The target is the Dipicolinate synthase subunit A N-terminal domain-containing protein from Eubacteriales, and the binder is a nanobody whose residues are numbered straight along the chain, not by an antibody scheme.

Target: MNNISVAVVGGDLRFVRLCKILCDKGFDTWVFGITHPDIPKGAHIATSLEDLKVCQYVVGPIPFTRDGKNLFTPLGNTSISIEMFIENVSHAYLCLSVIKEDMKKLFEKYNLHYIDLMEMDEVAILNAMDTKMHMALHHIP

Starting nanobody: QVQLQESGGGLVQAGGSLRLSCAASGSTFSDYFVTWYRQAPGKQREWVATMNSKGGILYASSVEGRFTLSRDNAKNTVYLQMNSLKPEDTAVYYCNLVGFIASYWGQGTQVTVSS

Modelled complex:
């Protein structure tokens, strides 16, 4: 088993484009909280957060939330609460951006591991420059 | 470059125990989540357990209370202790290291639980 499975959860048109980039780079791509005709046919459309348990990486929306209770899902049909998100993705390596301080405290309380690309220093970015995942993540910010 | 060596699979009667091992070379576990997945024939891959890089441990509800994830830093090895095994635990078990830059898979080890 050698494929990498990545979930894209919520977000706007930039995240539709991210799904295409991930599929083109050969990732097993799962999508939740986005409804859009440009989602690649090769991507899996998840029907619940539980479907994402197969994914080693989860990319959350930018901004992560606008109301402090739900993920930012402007292209989604239903709300995704932050608590439900945390309960279903704590197994995965999270890639998030634009995380406000009170949200960081919540993540620390639940011992949730995540990377905030907006807070990475130049050395960490350069060390990651040549990976498939690094290239995909930089298309978000 | 990280290489993983899995061991400990086998045939066991229901109610029995096995301990799976995942030994890493080329890096330590400190930069990686260590995750066990399993896959039975004809089924989707199922997440089993994760140890994050800070030592926090999470289990799937189907195995919680029966499986225990631990590590031995001196041997650079992670263990999955599987107790009270059931026929539905029959699968190939895969060790997976998940990091920011890359992830690595073991070859898998077969666990077969007879009734």
């Amino acid at each position: 088993m050698n494929n990498i499975s990545v979930a894209v959860v919520g977000g706007d048109l930039r995240f539709v484009r991210l799904c295409k980039i991930l599929c083109d780079k050969g990732f097993d791509t799962w999508v939740f909280g986005i409804t859009h005709p440009d989602i690649p046919k090769g991507a899996h459309i998840a029907t619940s957060l539980e479907d994402l348990k197969v994914c080693q990486y989860v990319v959350g929306p930018i901004p992560f939330t606008r109301d402090g209770k739900n993920l930012f899902t402007p292209l989604g049909n239903t709300s995704i609460s932050i608590e439900m998100f945390i309960e279903n993705v704590s197994h995965a390596y999270l890639c998030l951006s634009v995380i406000k301080e009170d949200m960081k405290k919540l993540f620390e309380k639940y011992n949730l591991h995540y990377i905030d690309l907006m807070e990475m220093d130049e050395v960490a970015i350069l060390n990651a420059m040549d990976t498939k995942m690094h290239m995909a993540l930089h298309h978000i910010p | 470059q990280v290489q993983l060596q899995e061991s400990g699979g086998g045939l066991v009667q229901a109610g029995g125990s096995l301990r799976l091992s995942c030994a890493a070379s080329g890096s330590t576990f400190s930069d990686y989540f260590v995750t066990w997945y399993r896959q039975a024939p004809g089924k989707q891959r199922e997440w089993v357990a994760t140890m994050n890089s800070k030592g926090g441990i999470l289990y799937a509800s189907s195995v919680e209370g029966r499986f225990t994830l631990s590590r031995d830093n001196a041997k650079n090895t992670v263990y999955l202790q599987m107790n009270s095994l059931k026929p539905e635990d029959t699968a190939v078990y895969y060790c997976n290291l998940v990091g920011f830059i890359a992830s690595y898979w073991g070859q898998g080890t077969q666990v077969t639980v007879s009734s």

Everything said here about structure, contacts or binding comes from a computer model; none of it has been measured.

The first mutant joins two neighbouring changes in CDR3, I101N + A102I. In this mutant, predicted recognition of the target is poorer than in the running best, which for now is the starting nanobody, so neither change is kept. The model cannot place the binder confidently on the target with the old residues or the new, so there are no contacts to explain the result. In side-chain terms, position 101 trades a greasy group for a polar amide, while position 102 goes from a small group to a bulky, greasy one. The two effects cannot be separated.

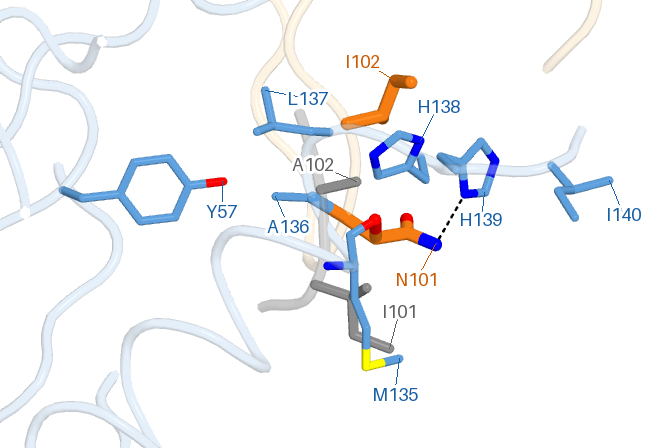
I101N + A102I, with the old side chains in gray, the new ones in orange and target residues Tyr57, Met135, Ala136, Leu137, His138, His139 and Ile140 in blue. The close-ups each come from a single predicted structure, whose polar contacts are dashed; a bond that most other predictions lack is treated as absent in the text.

The next change, again on the starting nanobody, is N96Y, near the beginning of CDR3. If N96Y is made, binding to the target is likely to be poorer, and Asn96 stays. It swaps a compact polar side chain for a large aromatic one. Tyrosine is often a good interface residue, but with no reliable placement before or after the change, the model does not show what the ring meets or why it fails to help.

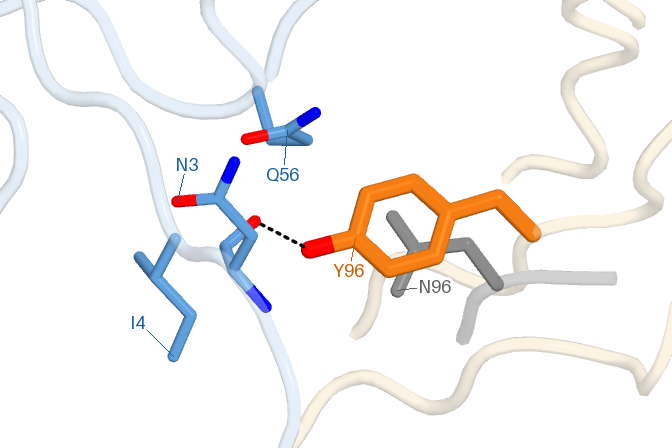
N96Y, drawn with target residues Asn3, Ile4 and Gln56.

N52M + F100W pairs a change in CDR2 with one in CDR3. For this mutant, binding to the target probably deteriorates, and the starting nanobody remains the running best. Met52 gives up the polar amide of Asn52 for a flexible, greasy chain; Trp100 keeps the aromatic character of Phe100 but is larger. Either could be at fault, and once more there is no confident placement from which to judge.

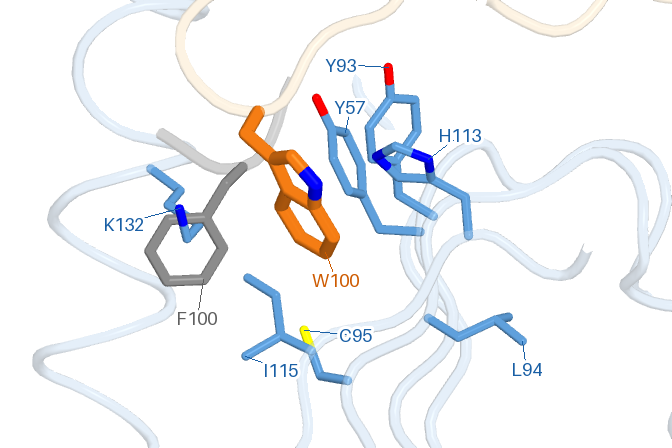
F100W, drawn with target residues Tyr57, Tyr93, Leu94, Cys95, His113, Ile115 and Lys132.

F100Y returns to the same CDR3 position, this time alone. In the F100Y mutant, recognition of the target is predicted to be poorer than in the running best, so Phe100 is retained. The ring stays and only a hydroxyl is added, so the loss belongs to that small gain in polarity and size. The contacts cannot say more, since neither version is confidently placed.

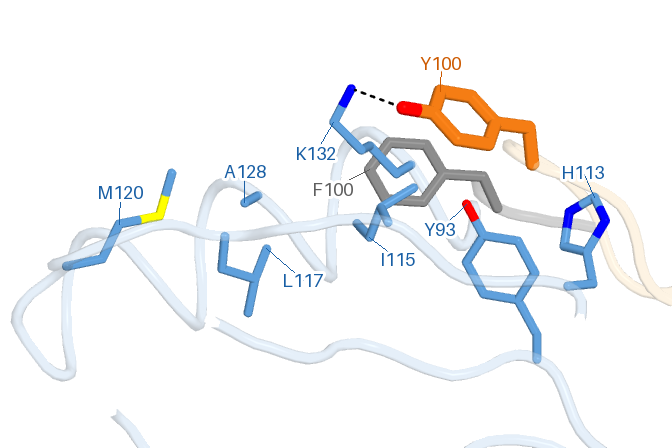
F100Y, drawn with target residues Tyr93, His113, Ile115, Leu117, Met120, Ala128 and Lys132.

S103Y, near the end of CDR3, is also a single change. If it is made, binding to the target is likely to be better, and Tyr103 is carried forward in a new running best. Ser103 had no confidently placed contact. Tyr103 does: it lies against the target's Ile4, Phe27 and Tyr57. A broad aromatic side chain probably suits this greasy, partly aromatic patch better than a small hydroxyl-bearing one could.

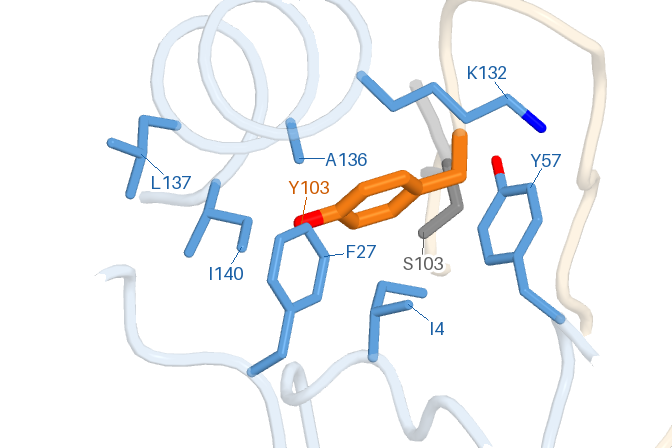
S103Y, drawn with target residues Ile4, Phe27, Tyr57, Lys132, Ala136, Leu137 and Ile140.

Built on Tyr103, F33N + G56N places an asparagine in CDR1 and another in CDR2. For this mutant, binding to the target probably improves, and by a large margin; both changes are carried forward. Phe33 had rested against the target's His91, Ala92, Tyr93 and His113. Asn33 instead hydrogen-bonds to the backbone of His91 and to His113. Gly56 had made no steady contact, whereas Asn56 touches Ser90 and hydrogen-bonds to the backbone of Tyr110 and Asn111. Nearby, the binder's Asn52 also gains a hydrogen bond to the backbone of Ser90. The likely reason is that amide side chains can satisfy polar backbone groups that phenylalanine and glycine side chains cannot, though the two changes are not separated.

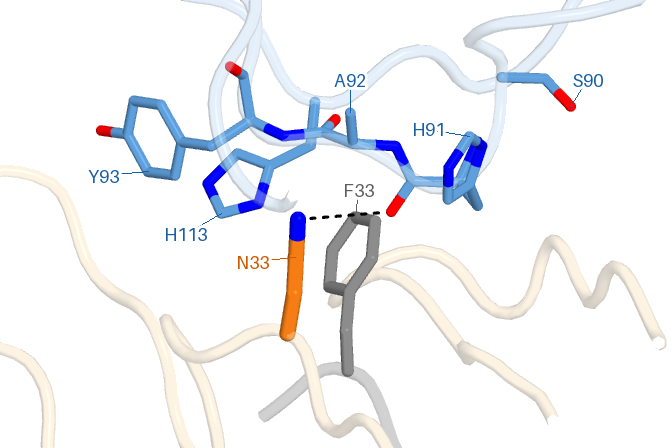
F33N, drawn with target residues Ser90, His91, Ala92, Tyr93 and His113.

G99I + I101L changes two CDR3 residues of the new running best. In this mutant, predicted recognition of the target is far poorer than in the running best, and neither change is kept. Before, Gly99 made a hydrogen bond through its own backbone to the target's Tyr57, and Ile101 lay against Ala128. Afterwards neither position has a confident placement. Isoleucine's bulk at a position that had no side chain may be what the loop cannot accommodate, but I101L came with it, so the blame stays shared.

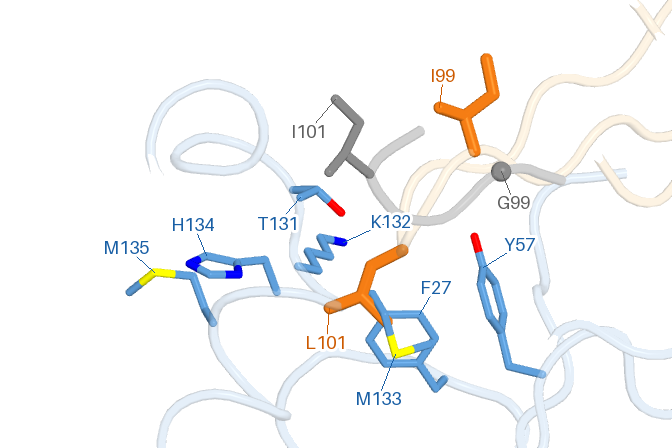
G99I + I101L, with the mutant laid onto the earlier design's pose and target residues Phe27, Tyr57, Thr131, Lys132, Met133, His134 and Met135 drawn.

L58R + I101P combines a change at the end of CDR2 with one in CDR3. If both are made, binding to the target is likely to be much better, and both enter the running best. Leu58 had lain against Lys53, Asn88 and His91. Arg58 still touches Lys53 and His91, and it adds a salt bridge with Glu50 and a hydrogen bond to the backbone of Asn88, despite the like charge of Lys53 close by. Pro101 keeps Ile101's contact with Ala128 and adds Thr131. Elsewhere, Thr35 and Thr50 of the binder now hydrogen-bond to the target's Gln56, while Asn96 loses its own bond to that residue. The new charge pairing is a plausible source of the gain, but proline's share is unknown.

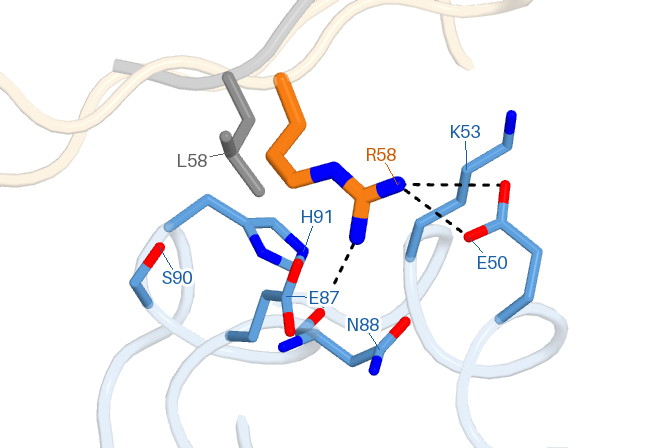
L58R, drawn with target residues Glu50, Lys53, Glu87, Asn88, Ser90 and His91.

D31R + N33F alters two CDR1 residues. For this mutant, binding to the target probably deteriorates sharply, and the running best stands. Asp31 had only a marginal contact with His113, and Arg31 has no steady one. Asn33 had been hydrogen-bonding to the backbone of His91 and Ala92 and to His113; Phe33 offers only packing against Ala92, Tyr93 and His113. Thr35 also loses its contacts with Gln56. Losing the polar contacts of Asn33 probably matters, since a phenyl ring cannot hydrogen-bond in their place, though D31R may contribute.

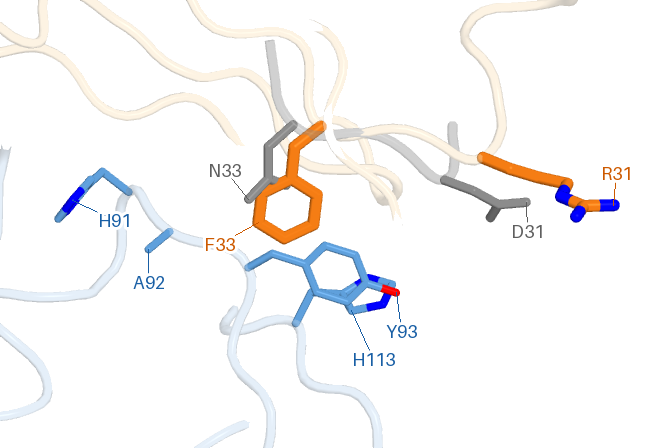
D31R + N33F, drawn with target residues His91, Ala92, Tyr93 and His113.

N52R + R58K makes two changes in CDR2. In this mutant, predicted recognition of the target is far poorer than in the running best, so both are dropped. Asn52 had hydrogen-bonded to the backbone of Ser90 and Asn111 and touched His91 and His113, while Arg58 held its salt bridge with Glu50. Neither new residue is confidently placed. Lys58 keeps the positive charge, so loss of charge cannot be the explanation. The much larger, charged Arg52 may not fit where a compact amide did, but the pairing leaves that open.

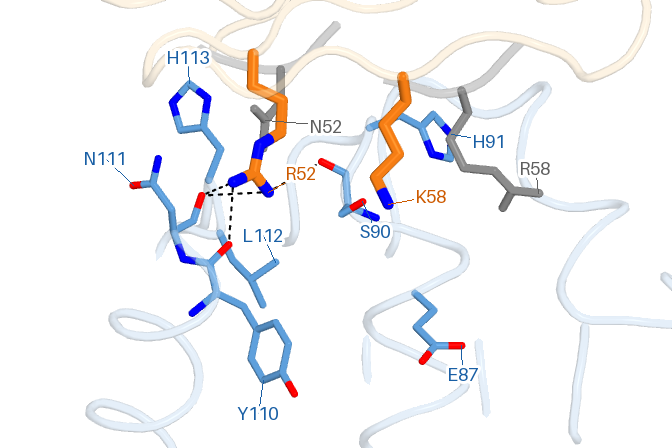
N52R + R58K, drawn with target residues Glu87, Ser90, His91, Tyr110, Asn111, Leu112 and His113.

K54W + R58L replaces two basic residues of CDR2 with greasy ones. If both changes are made, binding to the target is likely to be much poorer, and the running best keeps its lysine and arginine. Lys54 had formed a salt bridge with the target's Glu108 and touched Asn111; Trp54 bonds to Asn111 through its own backbone and lies against His113. Leu58 keeps contact with His91 and gains Ser90, but gives up Glu50 and the backbone of Asn88. With both salt bridges gone, two target acids lose their partners, which probably accounts for much of the drop.

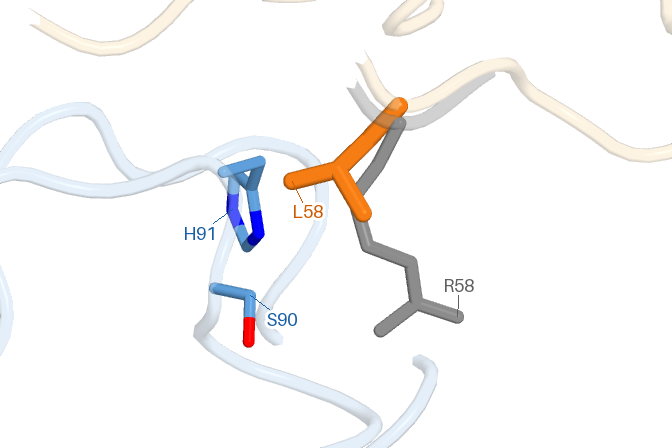
R58L, with the old binder laid onto the new pose and target residues Ser90 and His91 drawn.

R58A + V98M joins a CDR2 change to one in CDR3. For this mutant, binding to the target probably deteriorates, again by a wide margin, and neither change is retained. Ala58 keeps only its contact with His91, losing the salt bridge with Glu50. Met98 holds on to Val98's contacts with Gln56 and Tyr57 and adds Ile4. The whole binder shifts, and Asn33 loses its hydrogen bonds to the backbone of His91 and Ala92. Alanine is too short and uncharged to replace arginine here, a likely cause, although V98M could have helped move the binder.

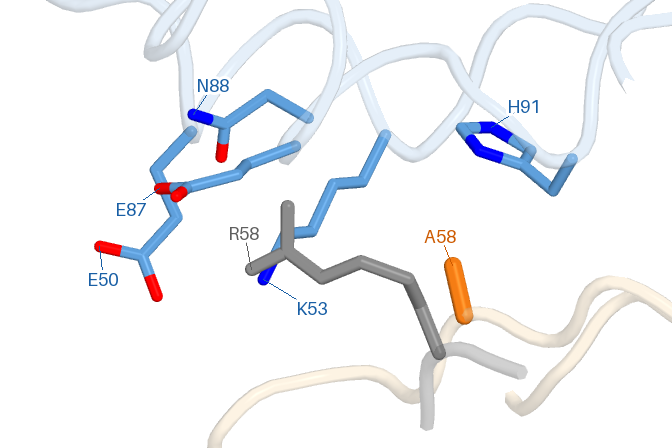
R58A, drawn with target residues Glu50, Lys53, Glu87, Asn88 and His91.

N96L + Y104R changes both ends of CDR3. In this mutant, predicted recognition of the target is about equal to that of the running best, which is left as it was. Asn96 had brushed Ile4 and Gln56; Leu96 settles against Ile4. Position 104 has no steady contact as tyrosine or as arginine. Asp31 gains a hydrogen bond from its backbone to His113. The changes touch little of the interface, which fits the flat result, though small opposing effects could be hidden.

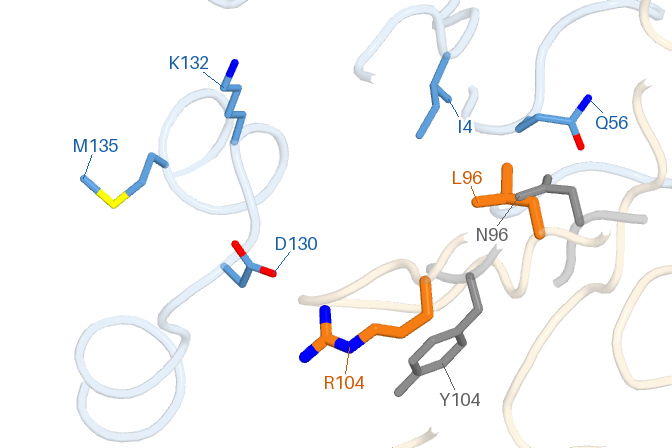
N96L + Y104R, drawn with target residues Ile4, Gln56, Asp130, Lys132 and Met135.

S53H is a single change in CDR2. If it is made, binding to the target is likely to be poorer, and Ser53 stays. The direct contacts do not explain this: serine and histidine alike hydrogen-bond to His113 and lie against it. The differences are in the surroundings, where Thr35 loses its contacts with Gln56 and Trp47 moves from Val54 to His91. Histidine's greater size may disturb its neighbours.

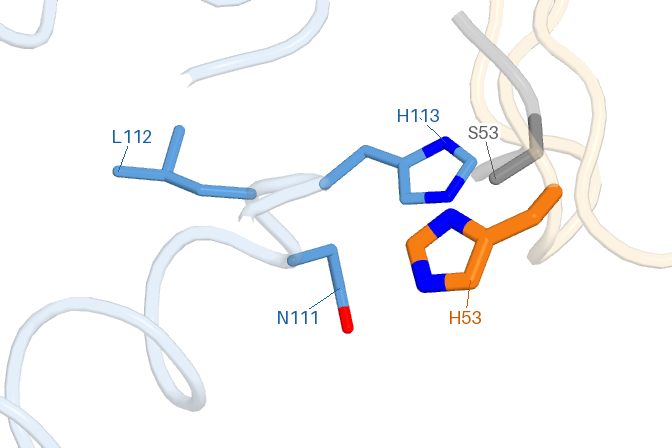
S53H, drawn with target residues Asn111, Leu112 and His113.

N56V + P101I makes one change in CDR2 and one in CDR3. For this mutant, binding to the target probably deteriorates, and the running best is unchanged. Asn56 had hydrogen-bonded to the backbone of Ser90, Tyr110 and Asn111. Val56 still touches Ser90, His91 and Asn111, but its side chain cannot hydrogen-bond. Ile101 keeps Ala128 and loses Thr131, while Thr35 and Thr50 lose their bonds to Gln56. The missing polar contacts are a reasonable explanation, with the share due to Ile101 unresolved.

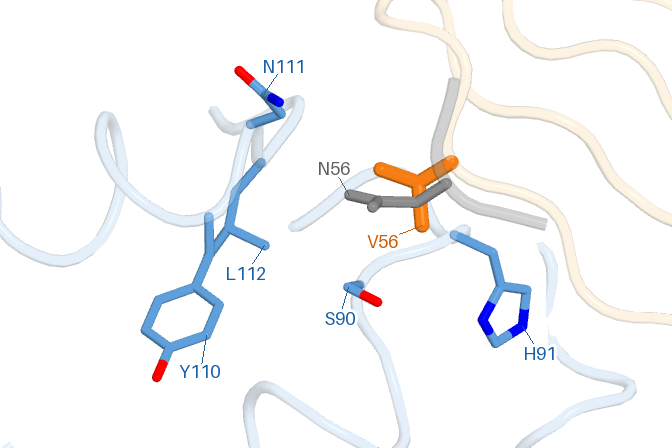
N56V, drawn with target residues Ser90, His91, Tyr110, Asn111 and Leu112.

The overall best is therefore the L58R + I101P mutant, which also carries S103Y, F33N and G56N. It is predicted to bind far better than the starting nanobody, and its modelled interface is confident.

Final nanobody: QVQLQESGGGLVQAGGSLRLSCAASGSTFSDYNVTWYRQAPGKQREWVATMNSKGNIRYASSVEGRFTLSRDNAKNTVYLQMNSLKPEDTAVYYCNLVGFPAYYWGQGTQVTVSS

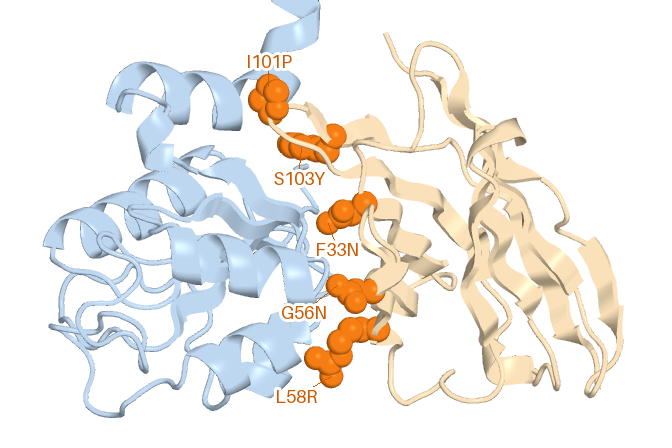
The whole final complex, with the target in pale blue, the binder in pale orange and the side chains that differ from the start as orange spheres.

What the predictions favor is a binder that meets this target with three kinds of chemistry. The first is compact and polar. Asn33, Asn52 and Asn56 hydrogen-bond to backbone along Ser90, His91, Ala92, Tyr110 and Asn111, and small Ser53 serves His113. Greasy replacements at 33 and 56 and a large charged one at 52 all accompany losses, each alongside a second change; histidine at 53 does worse on its own.

The second is positive charge, with Lys54 facing Glu108 and Arg58 facing Glu50. Leucine and alanine at 58 fare worse than arginine, and so does the mutant with lysine there, so charge alone may not be enough. Every test of position 58 came with another change, as did the one at 54.

The third is a greasy and aromatic CDR3. Phe100 lies against Tyr93, Cys95, Ile115 and Met120, a setting that may explain why an added hydroxyl is unwelcome; tryptophan also fell short, but together with N52M. Tyr103, the one gain seen from a single change, covers Ile4, Phe27 and Tyr57 and also hydrogen-bonds to Asn2. Pro101 touches Ala128 and Thr131 and appears in the best design, though its own effect was never isolated. Gly99 is best left without a side chain until G99I is tried alone. At 96, tyrosine is unfavorable, while leucine seems tolerated alongside Y104R.

The things to avoid, then, are trading hydrogen-bonding side chains for greasy ones beside the exposed backbone, leaving Glu50 and Glu108 unpaired, and adding bulk where a small residue already fits.